# Designing a minibinder for Myelin protein zero-like 1 like

The target is Myelin protein zero-like 1 like, from Percomorphaceae.

Target sequence: VTNAFPDTILSFLFSHQTVTGPACAITIYADSEVIVQNGTTAVLRCTFDSSEVVTKATSVSWTFQSNQPDSFGFILYFSDGKAYPGQEEFKHRVQFVGDINKKDASIQLSPAQFSDNGTFFCDVKNPPDVSGTQGRTELRVVQK

Starting binder, 83 residues: QDPLWVLLTLLRNFKRVFLRRGKVSEKNLENLYRIVGVMEDNPVLREEYEKFYDRIPSTKDPEEILRIIDEFIEFVKKEEAKQ

Modelled complex:
């Protein structure tokens, strides 16, 4: 505890001095890798820490990068209790399964297909907490 | 609130893919169209998107395509700053 006081206080003061903008940070948590069998359900977890309460202005995006780096996808946008589907290849297979009021922005992809191999990105804005690194999950769809 | 931040994310990805491939993908245009469609109450954005959408497929010069992309990105950044 004594060793934590000097370093903790200095780190705390440094953090307060370096954070001067109106936008506050948001921390997004996602599994680094999810492995599922073809034809089953993939749950892509995304939770976040924010000092602000969730409001109607809280929004989530899910995007996708295939293992071919010249391709990206728009999966889903979520705001004000509504999910807006992205591109057709995900539209009927994706569902927002989180509870935004519990700071959970997770989605479900069912059935998982081999074309889903790639990187899924979760980003969340919970104004004024809008500055943070998007969550990144590698999805691997394998044979039964 | 209009999800202009999502549109910017997708536009930056659109530019990155264009720079790598040297050509425009209809699938990537569809991704932009989808998020613009969420913003029904923004007629200024819709008008600018329609200009962008009409110009991009009809333009053959890669440097002109890049300029069109950058112009639209700058427009969206200015609109986001107003929110």

All structures and binding outcomes here are computed predictions, with no affinity measurements behind them.

## The target's F72 patch

Are the binder substitutions N13M and N31S together likely to strengthen binding?

Result: Yes, likely. On helix 1, the greasy M13 keeps asparagine's contact with target F72 and also reaches F121. On helix 2, the smaller S31 preserves the hydrogen bonds to target Q87 and the F72 and F74 backbone. Either substitution could be responsible, and the pair becomes the incumbent, the best design so far.

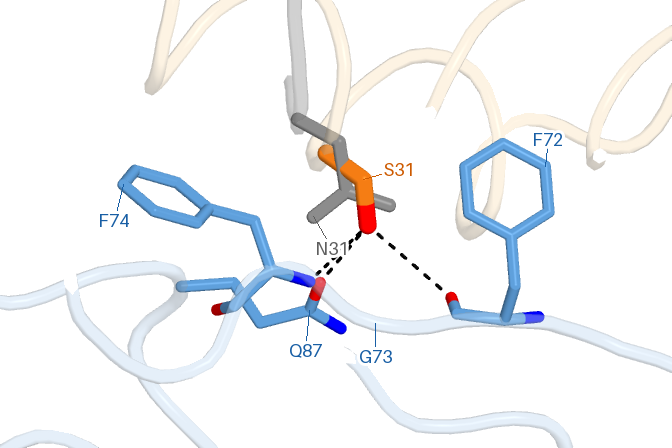
N31S beside target F72, G73, F74 and Q87, with the old side chain gray, the new one orange and target residues blue. The close-ups each come from a single predicted structure, whose polar contacts are dashed; the description keeps to bonds found in a majority of the models.

How does the S31N variant stack up against the incumbent on predicted binding?

Result: Far behind it. The restored asparagine only grazes target F72 and Q87, and serine's hydrogen bonds disappear. This isolates position 31: with M13 present, serine is strongly favored, probably because it fits closer to the target backbone. S31 stays.

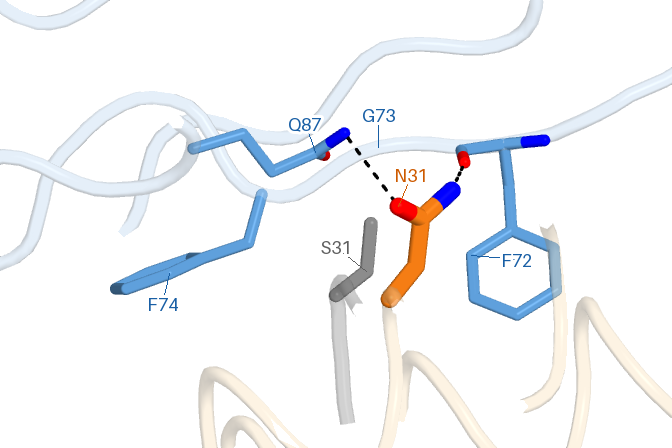
S31N with target F72, G73, F74 and Q87.

## The target's tyrosines and polar rim

If only variants expected to improve binding are worth making, does P3G qualify?

Result: It doesn't; predicted binding drops sharply. In the binder's opening loop, P3 rests against target Y77, whereas glycine offers a backbone hydrogen bond. Binder S31 also loses its hydrogen bond to target F74, and binder R34 its salt bridge to E88. Proline's rigid ring may help hold the whole arrangement.

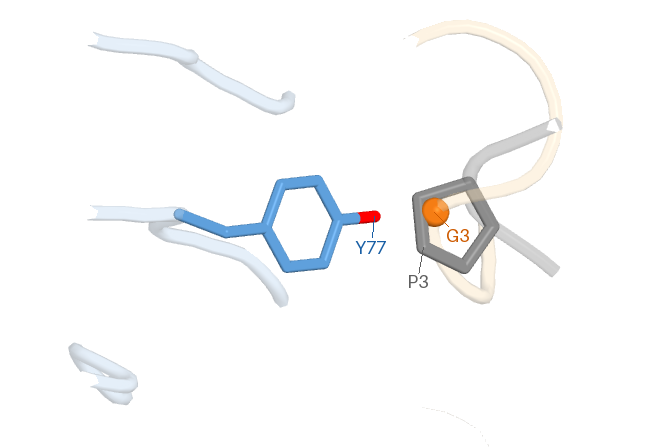
P3G beside target Y77.

Is predicted binding enhanced by the variant combining N28I and V38D?

Result: No, greatly diminished, and the binder cannot be placed reliably. On helix 2, N28 had touched target S71 and F72 and hydrogen-bonded to the F72 backbone, while V38 lay against Y77 and Y84. Pressing a charge against those aromatic rings is plausibly costly, but either substitution could be responsible.

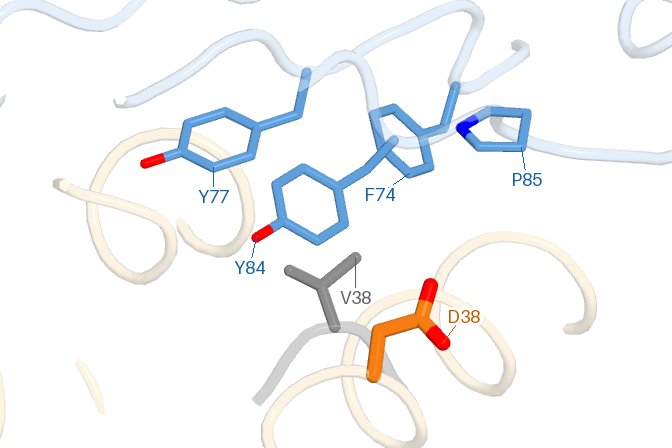
V38D laid onto the earlier design's pose, with target F74, Y77, Y84 and P85.

How does V38I alone change predicted binding?

Result: It erodes binding severely. Isoleucine adds just one carbon to the valine beside target Y77 and Y84, yet no dependable model of the complex emerges. The site may be sensitive to side-chain shape, though there are no new contacts to confirm this.

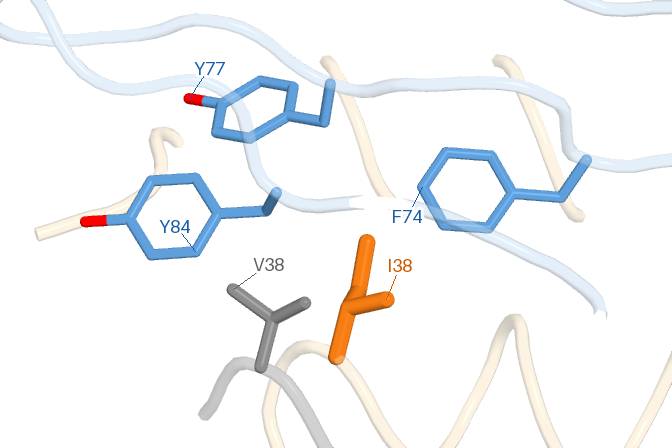
V38I with target F74, Y77 and Y84.

Should the K27H variant be considered a predicted downgrade from the incumbent?

Result: No, essentially a lateral move. On helix 2, K27 forms a salt bridge with target E89, and histidine replaces it with hydrogen bonds to Q87 and E89. One polar interaction seems to serve about as well as another here. The incumbent keeps K27.

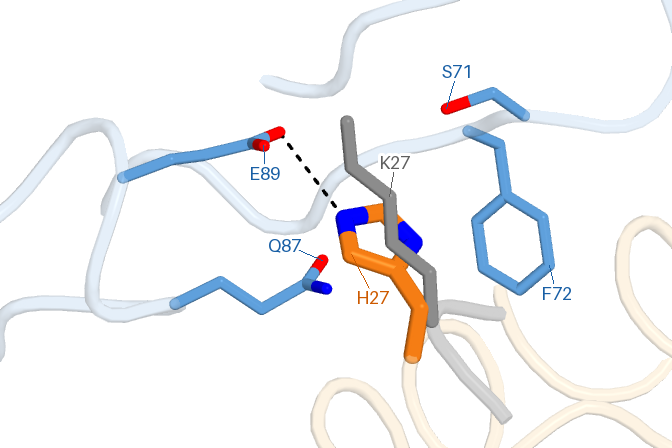
K27H with target S71, F72, Q87 and E89.

Are Q1V and R16H together likely to strengthen binding?

Result: No, they probably weaken it greatly. At the binder's tip, V1 settles against target Y77 and Y84, where glutamine only brushed Y77. On helix 1, H16 gives up arginine's faint contact with target Q65. Binder L10 also loses target F74, and binder K27 its salt bridge. The new hydrophobic contact apparently cannot compensate, though neither substitution can be blamed separately.

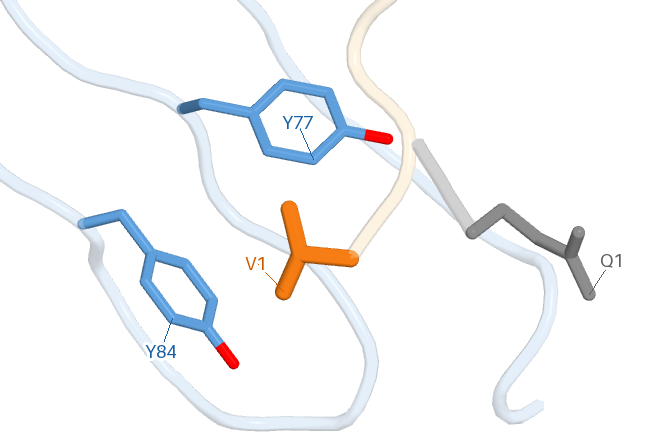
Q1V near target Y77 and Y84, with the old binder laid onto the new pose.

## The surface around target F74

How does the variant with R20F and I35A compare with the incumbent on predicted binding?

Result: Behind it. On helix 1, R20 had formed a salt bridge with target D70, whereas the uncharged F20 leans on P69. On helix 2, A35 still touches target F74, but with much less side chain than isoleucine. Lost charge pairing, thinner packing or both may explain the decline.

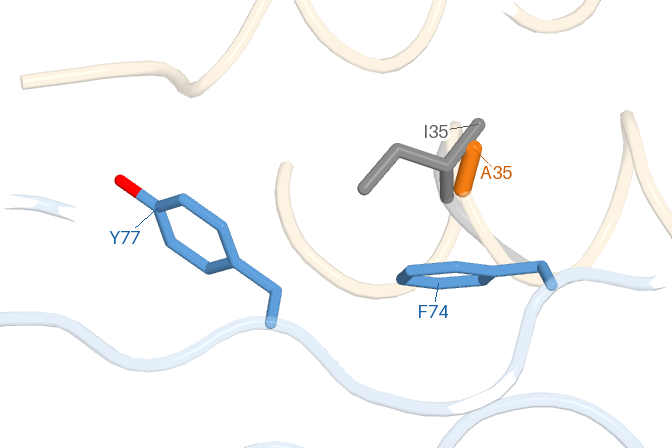
I35A beside target F74 and Y77.

Does I35F earn a place among variants expected to improve binding?

Result: It doesn't; predicted binding falls steeply. Phenylalanine touches target F74 as isoleucine did, but binder S31 loses its hydrogen bond to the F74 backbone, and binder E30 loses its contacts with Q87 and E88. The bulky ring may shift helix 2 away from these partners.

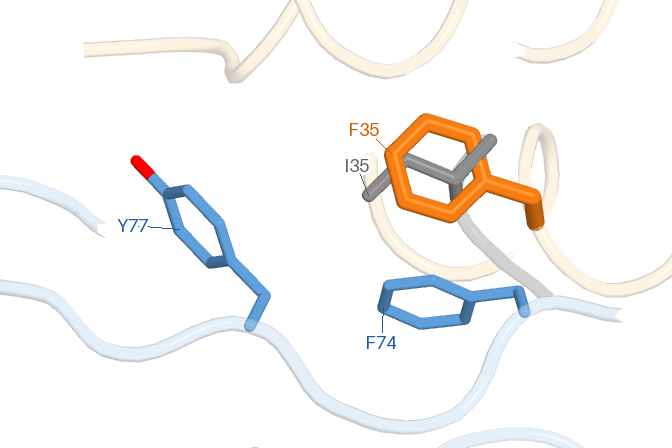
I35F with target F74 and Y77.

Is modelled binding to the target enhanced by the N28E variant?

Result: Yes, enhanced. Glutamate stays against target F72, although asparagine's S71 contact and backbone hydrogen bond are lost. Meanwhile, binder M13 gains target T63, and binder V17 gains S71 and F72. The benefit may come from helix 1 seating more closely, or from glutamate's greater preference for helices. N28E joins N13M and N31S in the incumbent.

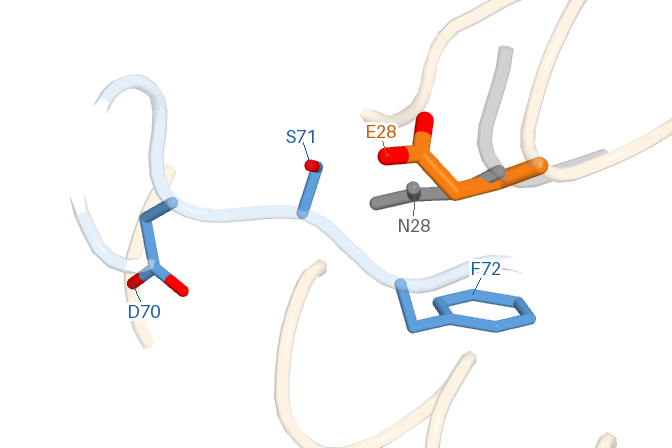
N28E beside target D70, S71 and F72.

What is V6P expected to do to binding?

Result: It erodes binding. Proline touches target S61 and Y77 just as valine does, but binder P3 loses Y77 and binder S31 no longer nestles against F74. Proline lacks a backbone amide hydrogen and may distort the start of helix 1, displacing other residues while keeping its own contacts.

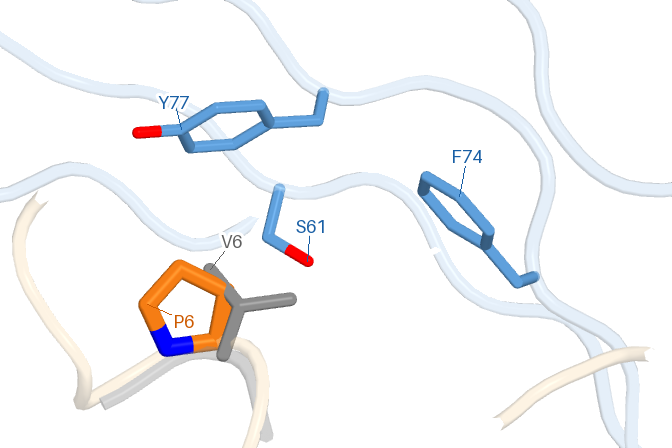
V6P with target S61, F74 and Y77.

Is the variant carrying L10F and E30R a predicted downgrade?

Result: Yes, a large one, and its placement on the target is uncertain. On helix 1, L10 had fitted against target F72 and F74, where phenylalanine may be too bulky. On helix 2, E30 had touched target Q87 and hydrogen-bonded to the E88 backbone, despite sharing E88's negative charge. Reversing that charge looks attractive, but this pairing cannot reveal its separate effect.

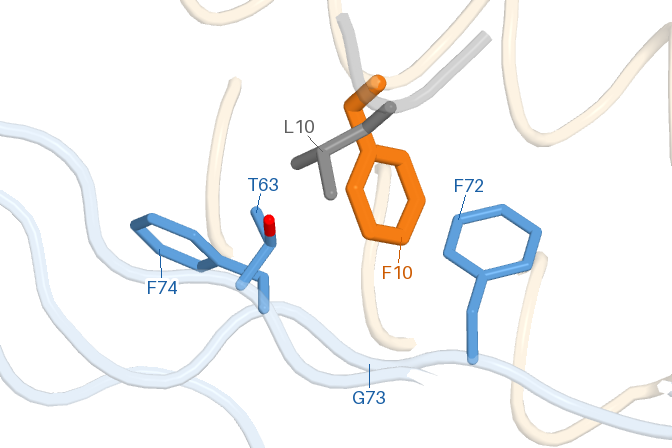
L10F with target T63, F72, G73 and F74.

## Target Y84 and the strands around S59

Are V38L and P43L together likely to strengthen binding?

Result: No, they are probably neutral. L38 keeps valine's contacts with target Y77 and Y84, although binder I35 loses Y77. Position 43, on helix 3, makes no lasting contact with either side chain. Since leucine is tolerated here and isoleucine was not, shape seems to matter more than size alone at position 38. Neither substitution is kept.

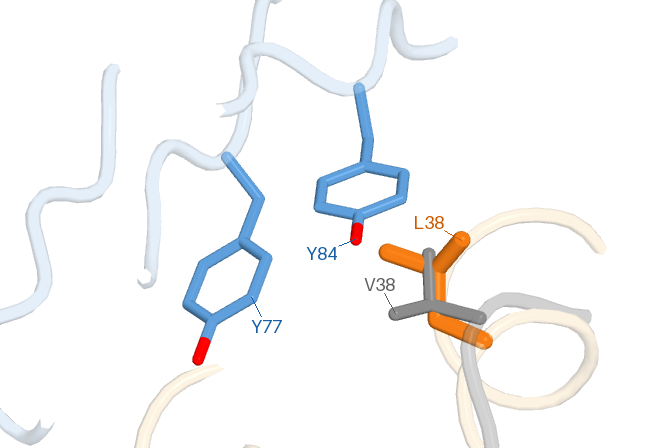
V38L beside target Y77 and Y84.

How does the variant with W5Y and R34L stack up against the incumbent on predicted binding?

Result: Far behind it. On helix 1, W5 hydrogen-bonds to target S59 and spreads across S59, V60, S61, D123 and K125, whereas tyrosine retains only K125. On helix 2, L34 keeps contact with target F74 and G86 and adds Q87, but forfeits arginine's salt bridge to E88. Both losses could matter.

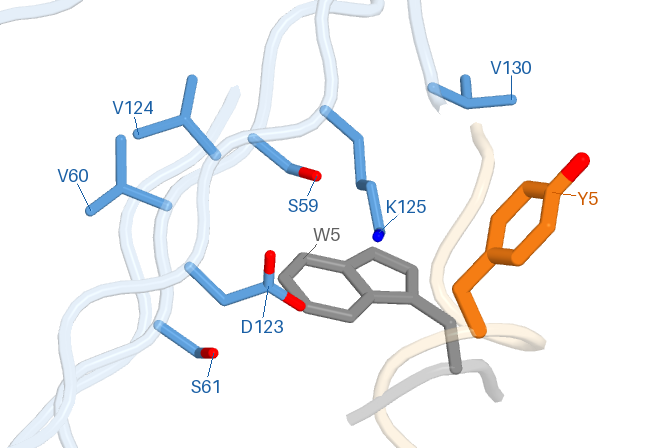
W5Y with target S59, V60, S61, D123, V124, K125 and V130.

Does W5Y paired with S25T qualify as a predicted improvement?

Result: It doesn't; modelled binding goes down sharply. Y5 again reaches only target K125, while neither serine nor threonine at binder loop position 25 steadily touches the target. W5Y is never tested alone, but its presence in both variants suggests that tryptophan's broad ring system is important.

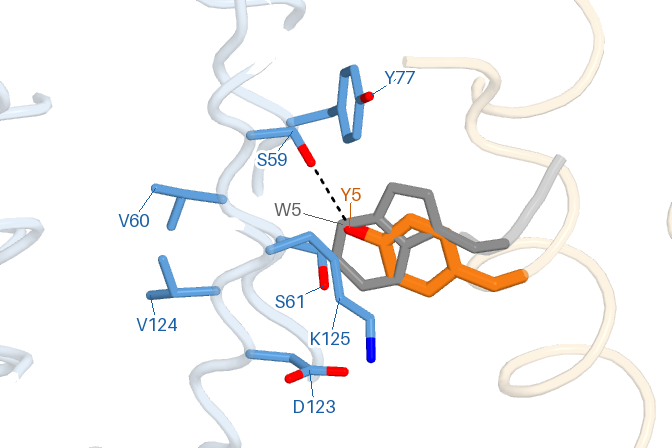
W5Y with target S59, V60, S61, Y77, D123, V124 and K125.

## Helix 2 against the aromatic surface

Is predicted binding enhanced by the I35V variant?

Result: No, diminished. In the incumbent, I35 spans target F74 and Y77, while the shorter valine reaches only F74. Given that phenylalanine also fared poorly, the site appears to favor isoleucine's intermediate size.

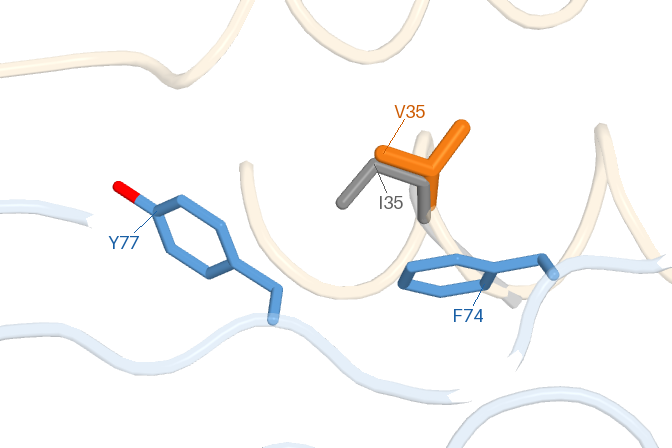
I35V beside target F74 and Y77.

How do E28N and I35L together change predicted binding?

Result: They erode it severely. N28 regains target S71 and its hydrogen bond to the F72 backbone, but binder M13 loses T63 and binder V17 loses S71. L35 touches target F74 but misses Y77. The reversal undoes an earlier gain, and leucine's different branching may add to the cost, though its share is not isolated.

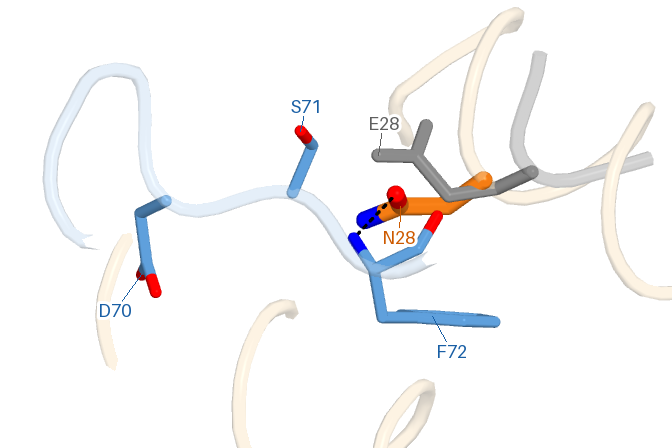
E28N with target D70, S71 and F72.

## What the target wants from a binder

The best design overall carries N13M, N28E and N31S. It is predicted to bind far better than the starting binder, with a confidently modelled interface.

Final sequence: QDPLWVLLTLLRMFKRVFLRRGKVSEKELESLYRIVGVMEDNPVLREEYEKFYDRIPSTKDPEEILRIIDEFIEFVKKEEAKQ

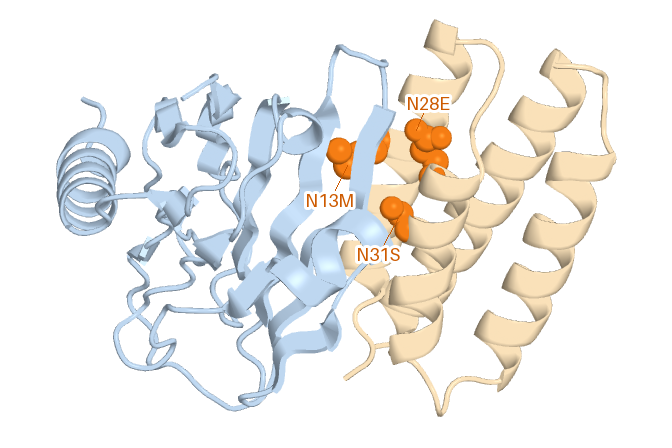
The whole final complex, with the target pale blue, the binder pale orange and side chains that differ from the start as orange spheres.

The predictions favor closely fitted hydrophobic side chains over the target's aromatic surface. Binder L10, M13, F14 and V17 gather around target F72, isoleucine at binder position 35 spans F74 and Y77, and valine or possibly leucine at 38 meets Y77 and Y84. Near the binder's tip, P3 and V6 rest on target Y77, while tryptophan at 5 covers the strands around S59 and K125.

Among the polar binder positions, the models prefer a small serine at 31, hydrogen-bonding to target Q87 and the F74 backbone, and glutamate over asparagine at 28. Binder R20, K27 and R34 pair with target D70, E89 and E88, respectively, although histidine does about as well at 27.

The predictions argue against glycine at binder position 3, proline at 6, asparagine at 31, isoleucine at 38, and smaller or aromatic residues at 35. Tyrosine at 5, phenylalanine at 10 and aspartate at 38 are also suspect, though each appeared only alongside another substitution. A new local contact is no assurance of better predicted binding, especially when contacts elsewhere are lost.